# Edits to a nanobody against PTS lactose/cellobiose transporter subunit IIA

The surface this nanobody covered was almost entirely helical, with methionine, isoleucine and leucine side chains lying among polar and charged ones. It belonged to subunit IIA of a PTS lactose/cellobiose transporter from Lactobacillaceae. Every structure and outcome described here was computed, and none was measured.

Target sequence: MEKSTKSQELISVSMQIIMHAGNAKNLASSAFEAAKTKNFKKAQEQIDSARSEITSAHNAQTNIIQSEAKGVVYDYSPLFAHAQDTLMTISSEMNNIERMIEVLKILFEKEENYNE

Starting binder: QLQLVETGGGLVKPGGSLRLSCVVSGFTYDDYYDAWVRQAPGKELEWVSSIYSKDGDTYYEDSVKGRFTISTDNAKNTLYLQMSSLKPEDTAVYYCMRIVLTEFLQLYWGQGTQVTVSS

This is the structural model for those sequences.
Amino acid sequence: MEKSTKSQELISVSMQIIMHAGNAKNLASSAFEAAKTKNFKKAQEQIDSARSEITSAHNAQTNIIQSEAKGVVYDYSPLFAHAQDTLMTISSEMNNIERMIEVLKILFEKEENYNE
Amino acid sequence: QLQLVETGGGLVKPGGSLRLSCVVSGFTYDDYYDAWVRQAPGKELEWVSSIYSKDGDTYYEDSVKGRFTISTDNAKNTLYLQMSSLKPEDTAVYYCMRIVLTEFLQLYWGQGTQVTVSS
């Protein structure tokens, strides 16, 4: 390993971001599957857990961002850049999944009213 | 499809040792990170260690430095975590993870293996 503490910190933070973002995506996908079978309680629990994972991913990079704002110079890290992109992409995907779950609720309500 | 299967978990006394294995199968790029992550009951996921495919550089979370060693055997497509000086706080489900460095980061997870450190 190179002696750089800053390089090791970037890799560690990148792994944490990717881990939390990846888990958030899995939870959100599972929430959508639960919603498709009308289990909206489970879907909401999984969405809440996914949001907590997104928060943890953002928190993992807080020291890096604060240090850079104070003038600390980090070497470019393609892994860190991809980790940040992954976090933002998954955050957007999760918002869309929540909207899709709302649509499912509306559709199932219309289905019930149609039969009445 | 790329699959990861962990083995080697079990019950061990404090101070003991255990080696986890993760067999990776399927097509993959040669540019990736392999990692171990863990989740203790009621706790968040915690990154443990990573190794880079291109240069073999290793990275460790502070609480495991000097006690855990990550390694690979490319001929067997296997990732290892050698754990020593185990403590009760190391009790968790351990997952292996591969991060494939394509145009989009692609994450692959195993199903996990239980490690219990108890008297």

Residues are numbered sequentially along each chain, not by an antibody scheme. Each candidate was made from, and compared with, the baseline, meaning the best design up to that point.

1. Y33R replaced the binder's Tyr33, in CDR1, which rested on the target's Met15 and Leu79. Once the edit was made, the predicted interaction was severely undermined. No reliable binding pose emerged, perhaps because a charged group was poorly suited to these nonpolar neighbours.

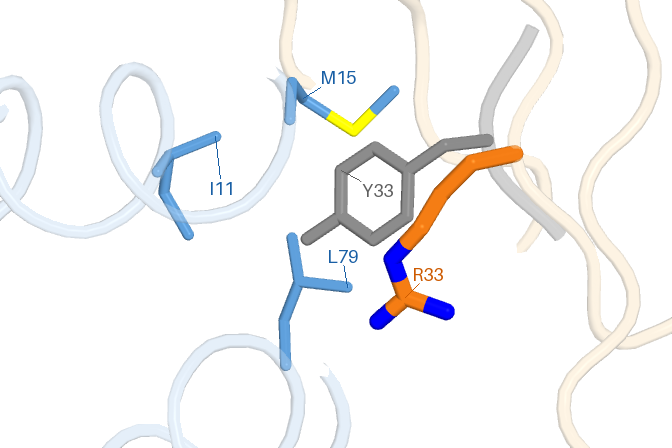
Y33R is shown with the old side chain in gray, the new one in orange, and target Ile11, Met15 and Leu79 in blue. These views use one predicted model apiece and draw its polar contacts as dashes; the text follows the consensus of the predictions, so the two can differ.

2. I99L changed a CDR3 residue that lay against target Met15 and Ile18. Set against the baseline, this candidate was predicted to bind more weakly. Its placement was uncertain, leaving no contacts to interpret. Since leucine and isoleucine differ only in branching, shape probably mattered here.

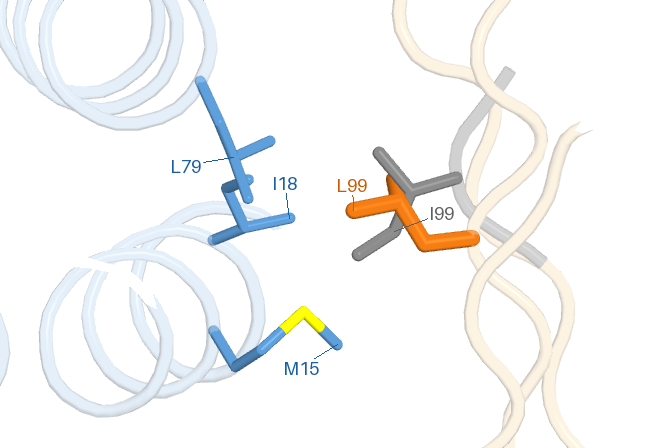
I99L is shown with target Met15, Ile18 and Leu79.

3. S50V altered a CDR2 serine that touched target Met15. The model said the edit strengthened the interface, and it entered the baseline. Valine kept Met15 and reached target Ile11, plausibly extending the nonpolar contact in this setting. Among other shifts, binder Asp57 and Tyr59 picked up target Lys3 and Ser7, respectively.

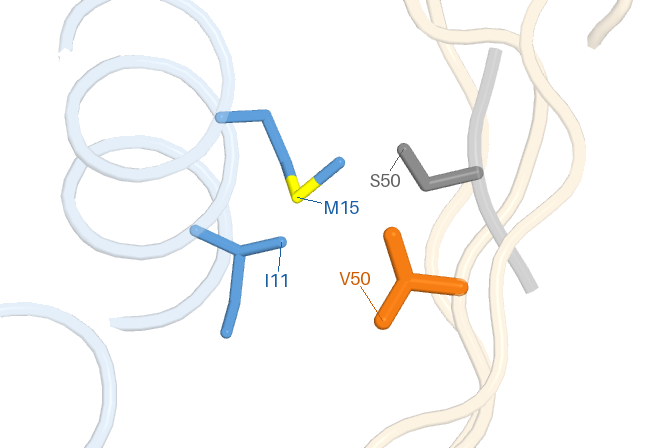
S50V is shown with target Ile11 and Met15.

4. Y33L removed the binder ring that now sat against target Ile11 and Leu79. Predicted binding strength shrank. Leucine held only Leu79, suggesting that a smaller side chain could not span the patch, even though it was hydrophobic.

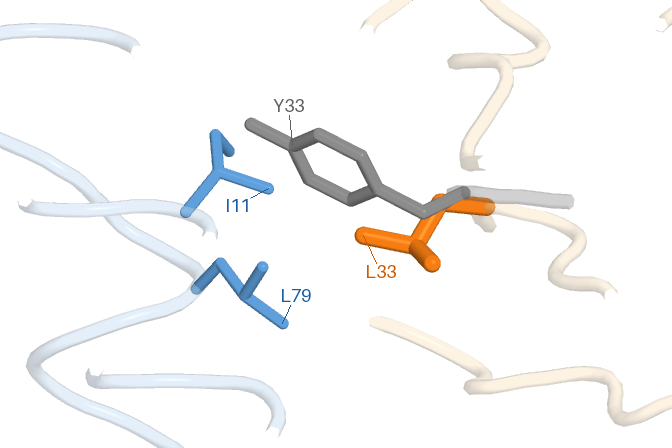
Y33L is shown with target Ile11 and Leu79.

5. T102G stripped the side chain from a CDR3 threonine with no consistent target contact. Binding was expected to be neither stronger nor weaker, so threonine stayed. Glycine only grazed target His82, and the missing side chain had apparently contributed little.

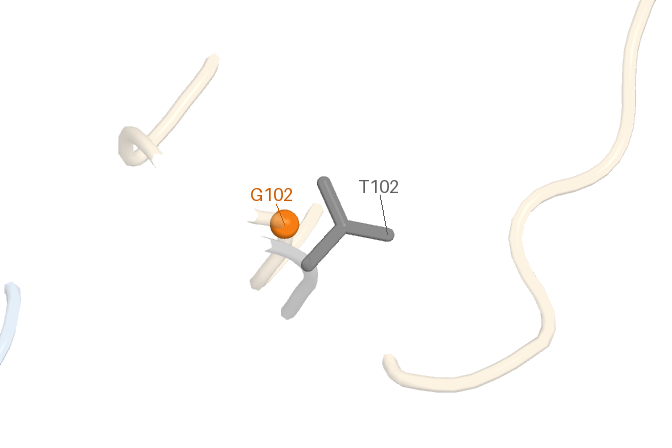
T102G is shown with no target residue near enough to draw.

6. A35L enlarged a CDR1 alanine that just brushed target Met15. With this edit in the binder, predicted affinity fell sharply. Leucine pressed on Met15, but binder Val50, Tyr59 and Ile99 lost target Ile11, Ser7 and Leu79, respectively. The extra bulk may have pushed the surfaces out of register.

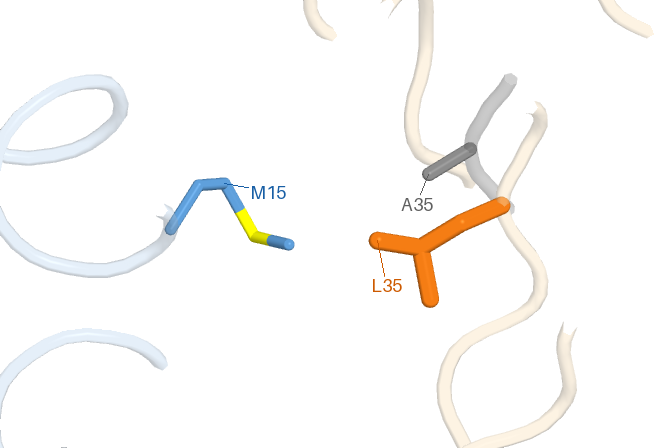
A35L is shown with target Met15.

7. Y59R replaced a CDR2 tyrosine lying along target Lys3, Ser7 and Ile11. Once arginine was in place, the modelled interaction was undermined. It kept Lys3 and Ile11 but lost Ser7, while binder Tyr33 and Val50 slipped off Ile11. Losing the ring was a likely cause, possibly compounded by placing a positive charge near a lysine.

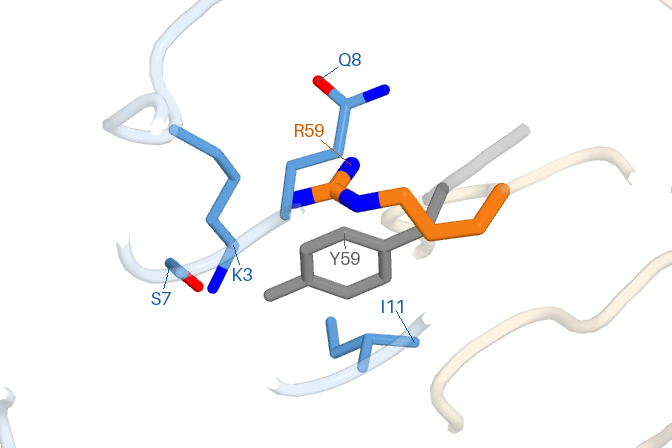
Y59R is shown with target Lys3, Ser7, Gln8 and Ile11.

8. L107Y changed a CDR3 leucine that touched target Ile18. Candidate and baseline were predicted to bind about equally, so leucine stayed. Tyrosine retained Ile18 and hydrogen-bonded to target His82 and Thr86, but binder Asp57 and Tyr59 let go of target Lys3. Gains and losses may have cancelled, and new hydrogen bonds often bring little because they replace bonds to water.

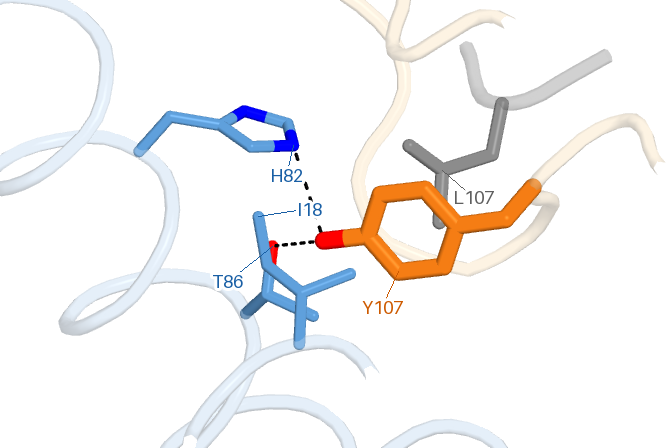
L107Y is shown with target Ile18, His82 and Thr86.

9. L105R swapped a CDR3 leucine resting on target His82. The model said the interface remained about as strong, and the baseline stood. Arginine met target Thr89 but also approached the positive charge of target Lys25, which may have offset any benefit.

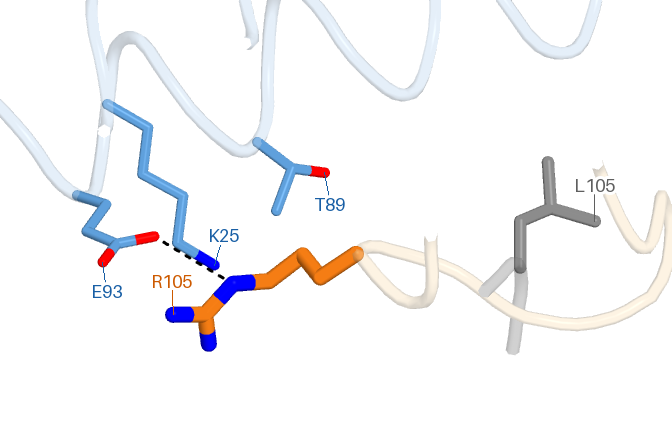
L105R is shown with target Lys25, Thr89 and Glu93, with the old binder overlaid on the new pose.

10. Y33K exchanged the binder tyrosine bridging target Ile11 and Leu79 for lysine. Computed binding strength declined. Lysine merely skimmed Leu79, and a flexible, charged chain seemed a poor substitute for a broad ring.

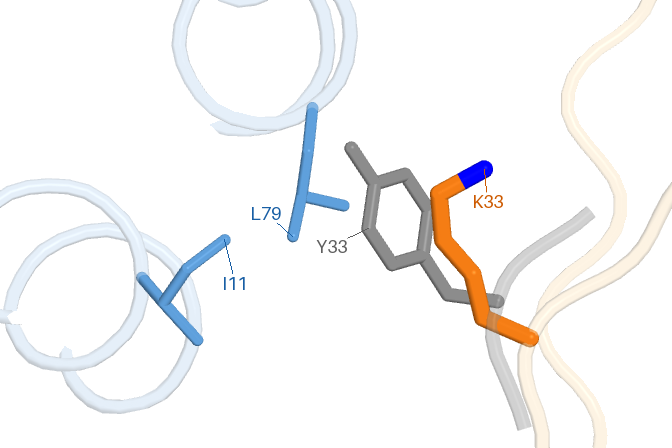
Y33K is shown with target Ile11 and Leu79.

11. D57E lengthened a CDR2 aspartate that touched target Lys3. There was reason to expect little change in binding, and aspartate was retained. Glutamate found no stable partner, which suggested that the original contact was dispensable.

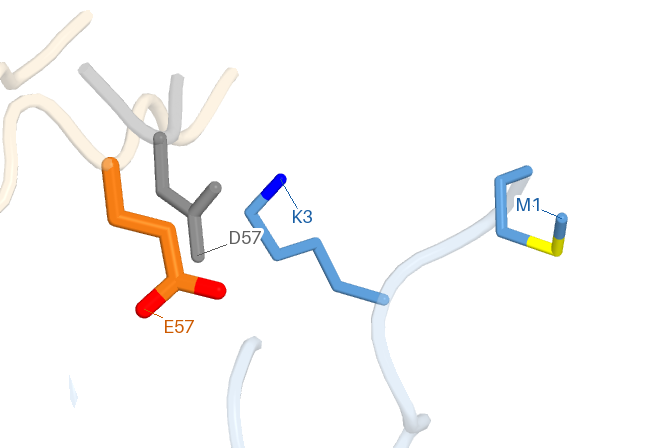
D57E is shown with target Met1 and Lys3.

12. Y33D put a short acid where the binder's tyrosine met target Ile11 and Leu79. With aspartate there, predicted affinity dropped steeply. The binder could not be placed with confidence. The edit probably both removed the ring's packing and brought a strongly hydrated charge to a nonpolar patch.

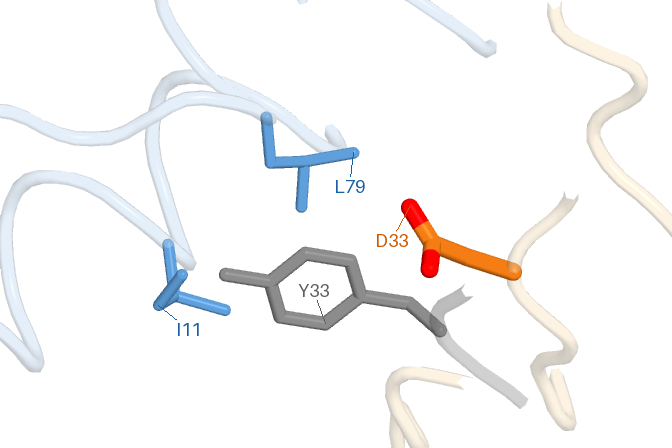
Y33D is shown with target Ile11 and Leu79.

13. Y59M replaced the binder ring that covered target Lys3, Ser7 and Ile11. Once this edit was made, the predicted interaction weakened. Methionine touched target Gln8 and Ile11 but left Lys3 and Ser7. As with arginine, binder Tyr33 also lost Ile11, pointing to the missing tyrosine more than to charge.

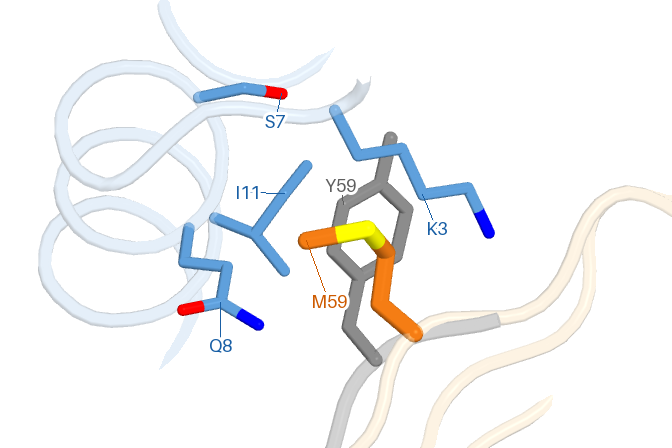
Y59M is shown with target Lys3, Ser7, Gln8 and Ile11.

14. Y33W enlarged the binder ring lying on target Ile11 and Leu79. Compared with the baseline, the candidate was predicted to bind about the same, so tyrosine stayed. Tryptophan, alone among the replacements, was seen to keep both partners, supporting a need for a broad aromatic face.

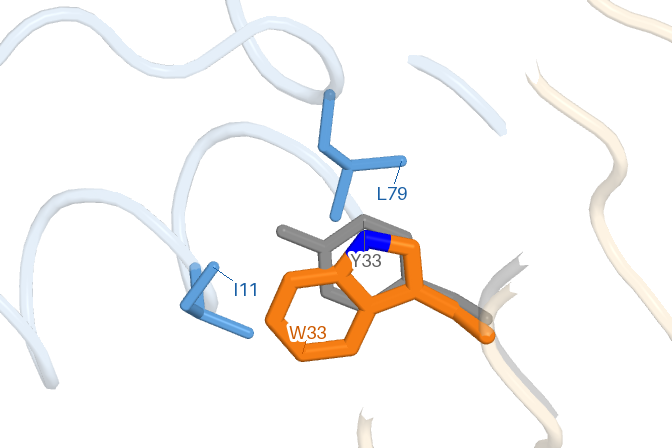
Y33W is shown with target Ile11 and Leu79.

15. F104P changed a CDR3 phenylalanine that had no lasting contact with the target. Predicted binding strength grew, and the edit joined S50V in the baseline. Proline settled against target Thr86 and Thr89, perhaps because its constrained backbone shaped the loop to fit that helix. Elsewhere, binder Trp47 gained target Ile11 and Met19, while binder Val50 lost Ile11.

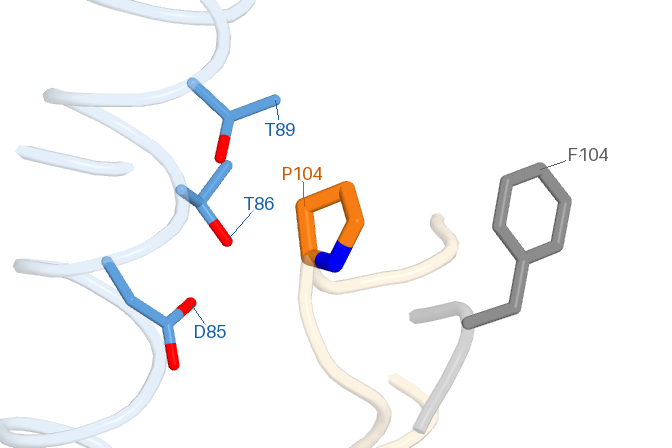
F104P is shown with target Asp85, Thr86 and Thr89, with the old binder overlaid on the new pose.

16. V50S restored serine in place of the binder valine, which now touched only target Met15. Expected binding was about unchanged, and valine remained in the baseline. Serine also touched Met15, and binder Glu44 formed a hydrogen bond to target Ser56. Valine's earlier advantage seemed to depend on context, possibly fading once binder Trp47 covered target Ile11.

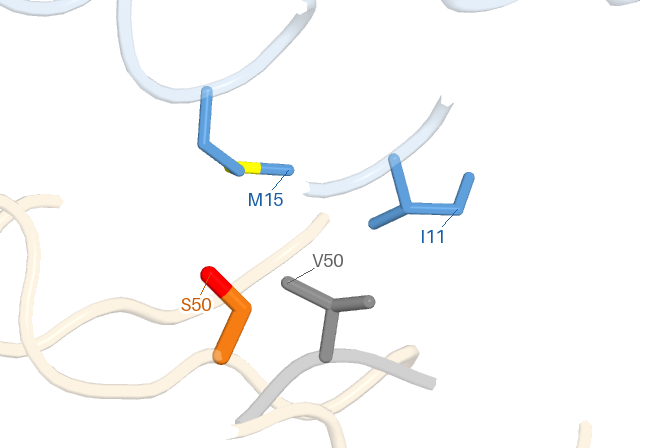
V50S is shown with target Ile11 and Met15.

17. L105N replaced a CDR3 leucine that now contacted target Ile18, His82 and Thr86, with a backbone hydrogen bond to Thr86. With asparagine in the binder, predicted affinity rose, and the edit was kept. Asn105 traded those contacts for a backbone hydrogen bond to target Lys25, while binder Ile99 gained target Leu79 and His82. The benefit may have come from a reseated loop, though the contacts alone did not settle this.

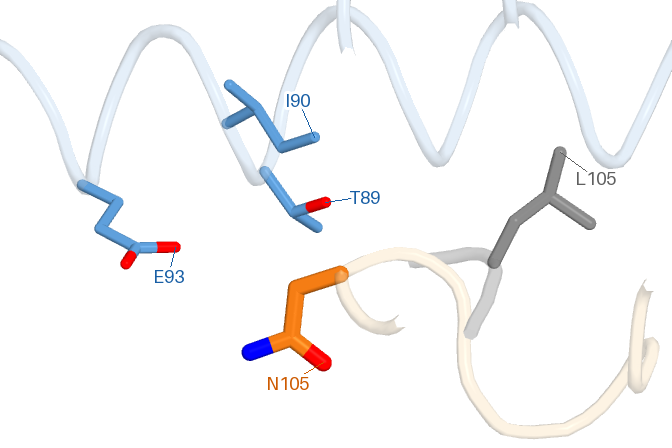
L105N is shown with target Thr89, Ile90 and Glu93, with the old binder overlaid on the new pose.

The best design overall carried S50V/F104P/L105N. Its interface was confidently modelled, and its predicted binding was far better than that of the start.

Final binder: QLQLVETGGGLVKPGGSLRLSCVVSGFTYDDYYDAWVRQAPGKELEWVSVIYSKDGDTYYEDSVKGRFTISTDNAKNTLYLQMSSLKPEDTAVYYCMRIVLTEPNQLYWGQGTQVTVSS

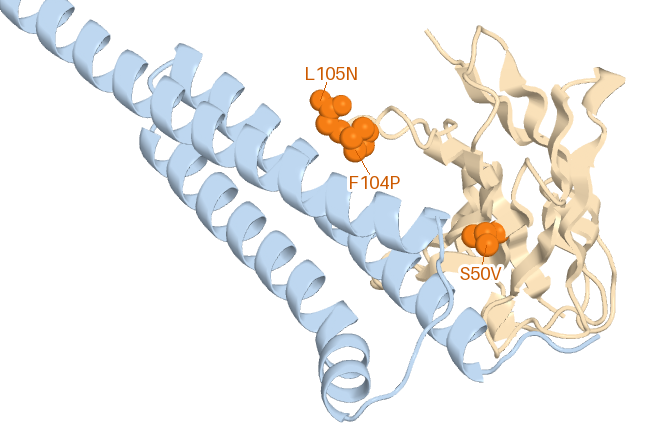
The whole final complex is shown with the target in pale blue, the binder in pale orange, and the side chains changed by S50V/F104P/L105N as orange spheres.

The predictions favored a binder that covered the target's nonpolar Ile11, Met15, Ile18, Met19 and Leu79 with closely fitting side chains. On the binder, that meant an aromatic ring at 33, tyrosine at 59, isoleucine over leucine at 99, and a small residue at 35. Valine at 50 helped early but mattered little later. Framework Val37 and Trp47 also covered this patch, although neither was varied. Toward the target's more polar Lys25, Asp85, Thr86 and Thr89, the predictions favored binder Pro104 and Asn105, both of which made backbone hydrogen bonds in the final model.

The choices to avoid in the binder were a charge or a leucine at 33, leucine's bulk at 35, and arginine or methionine in place of the ring at 59. The edits tried at 57, 102 and 107 made little predicted difference, even where they added hydrogen bonds.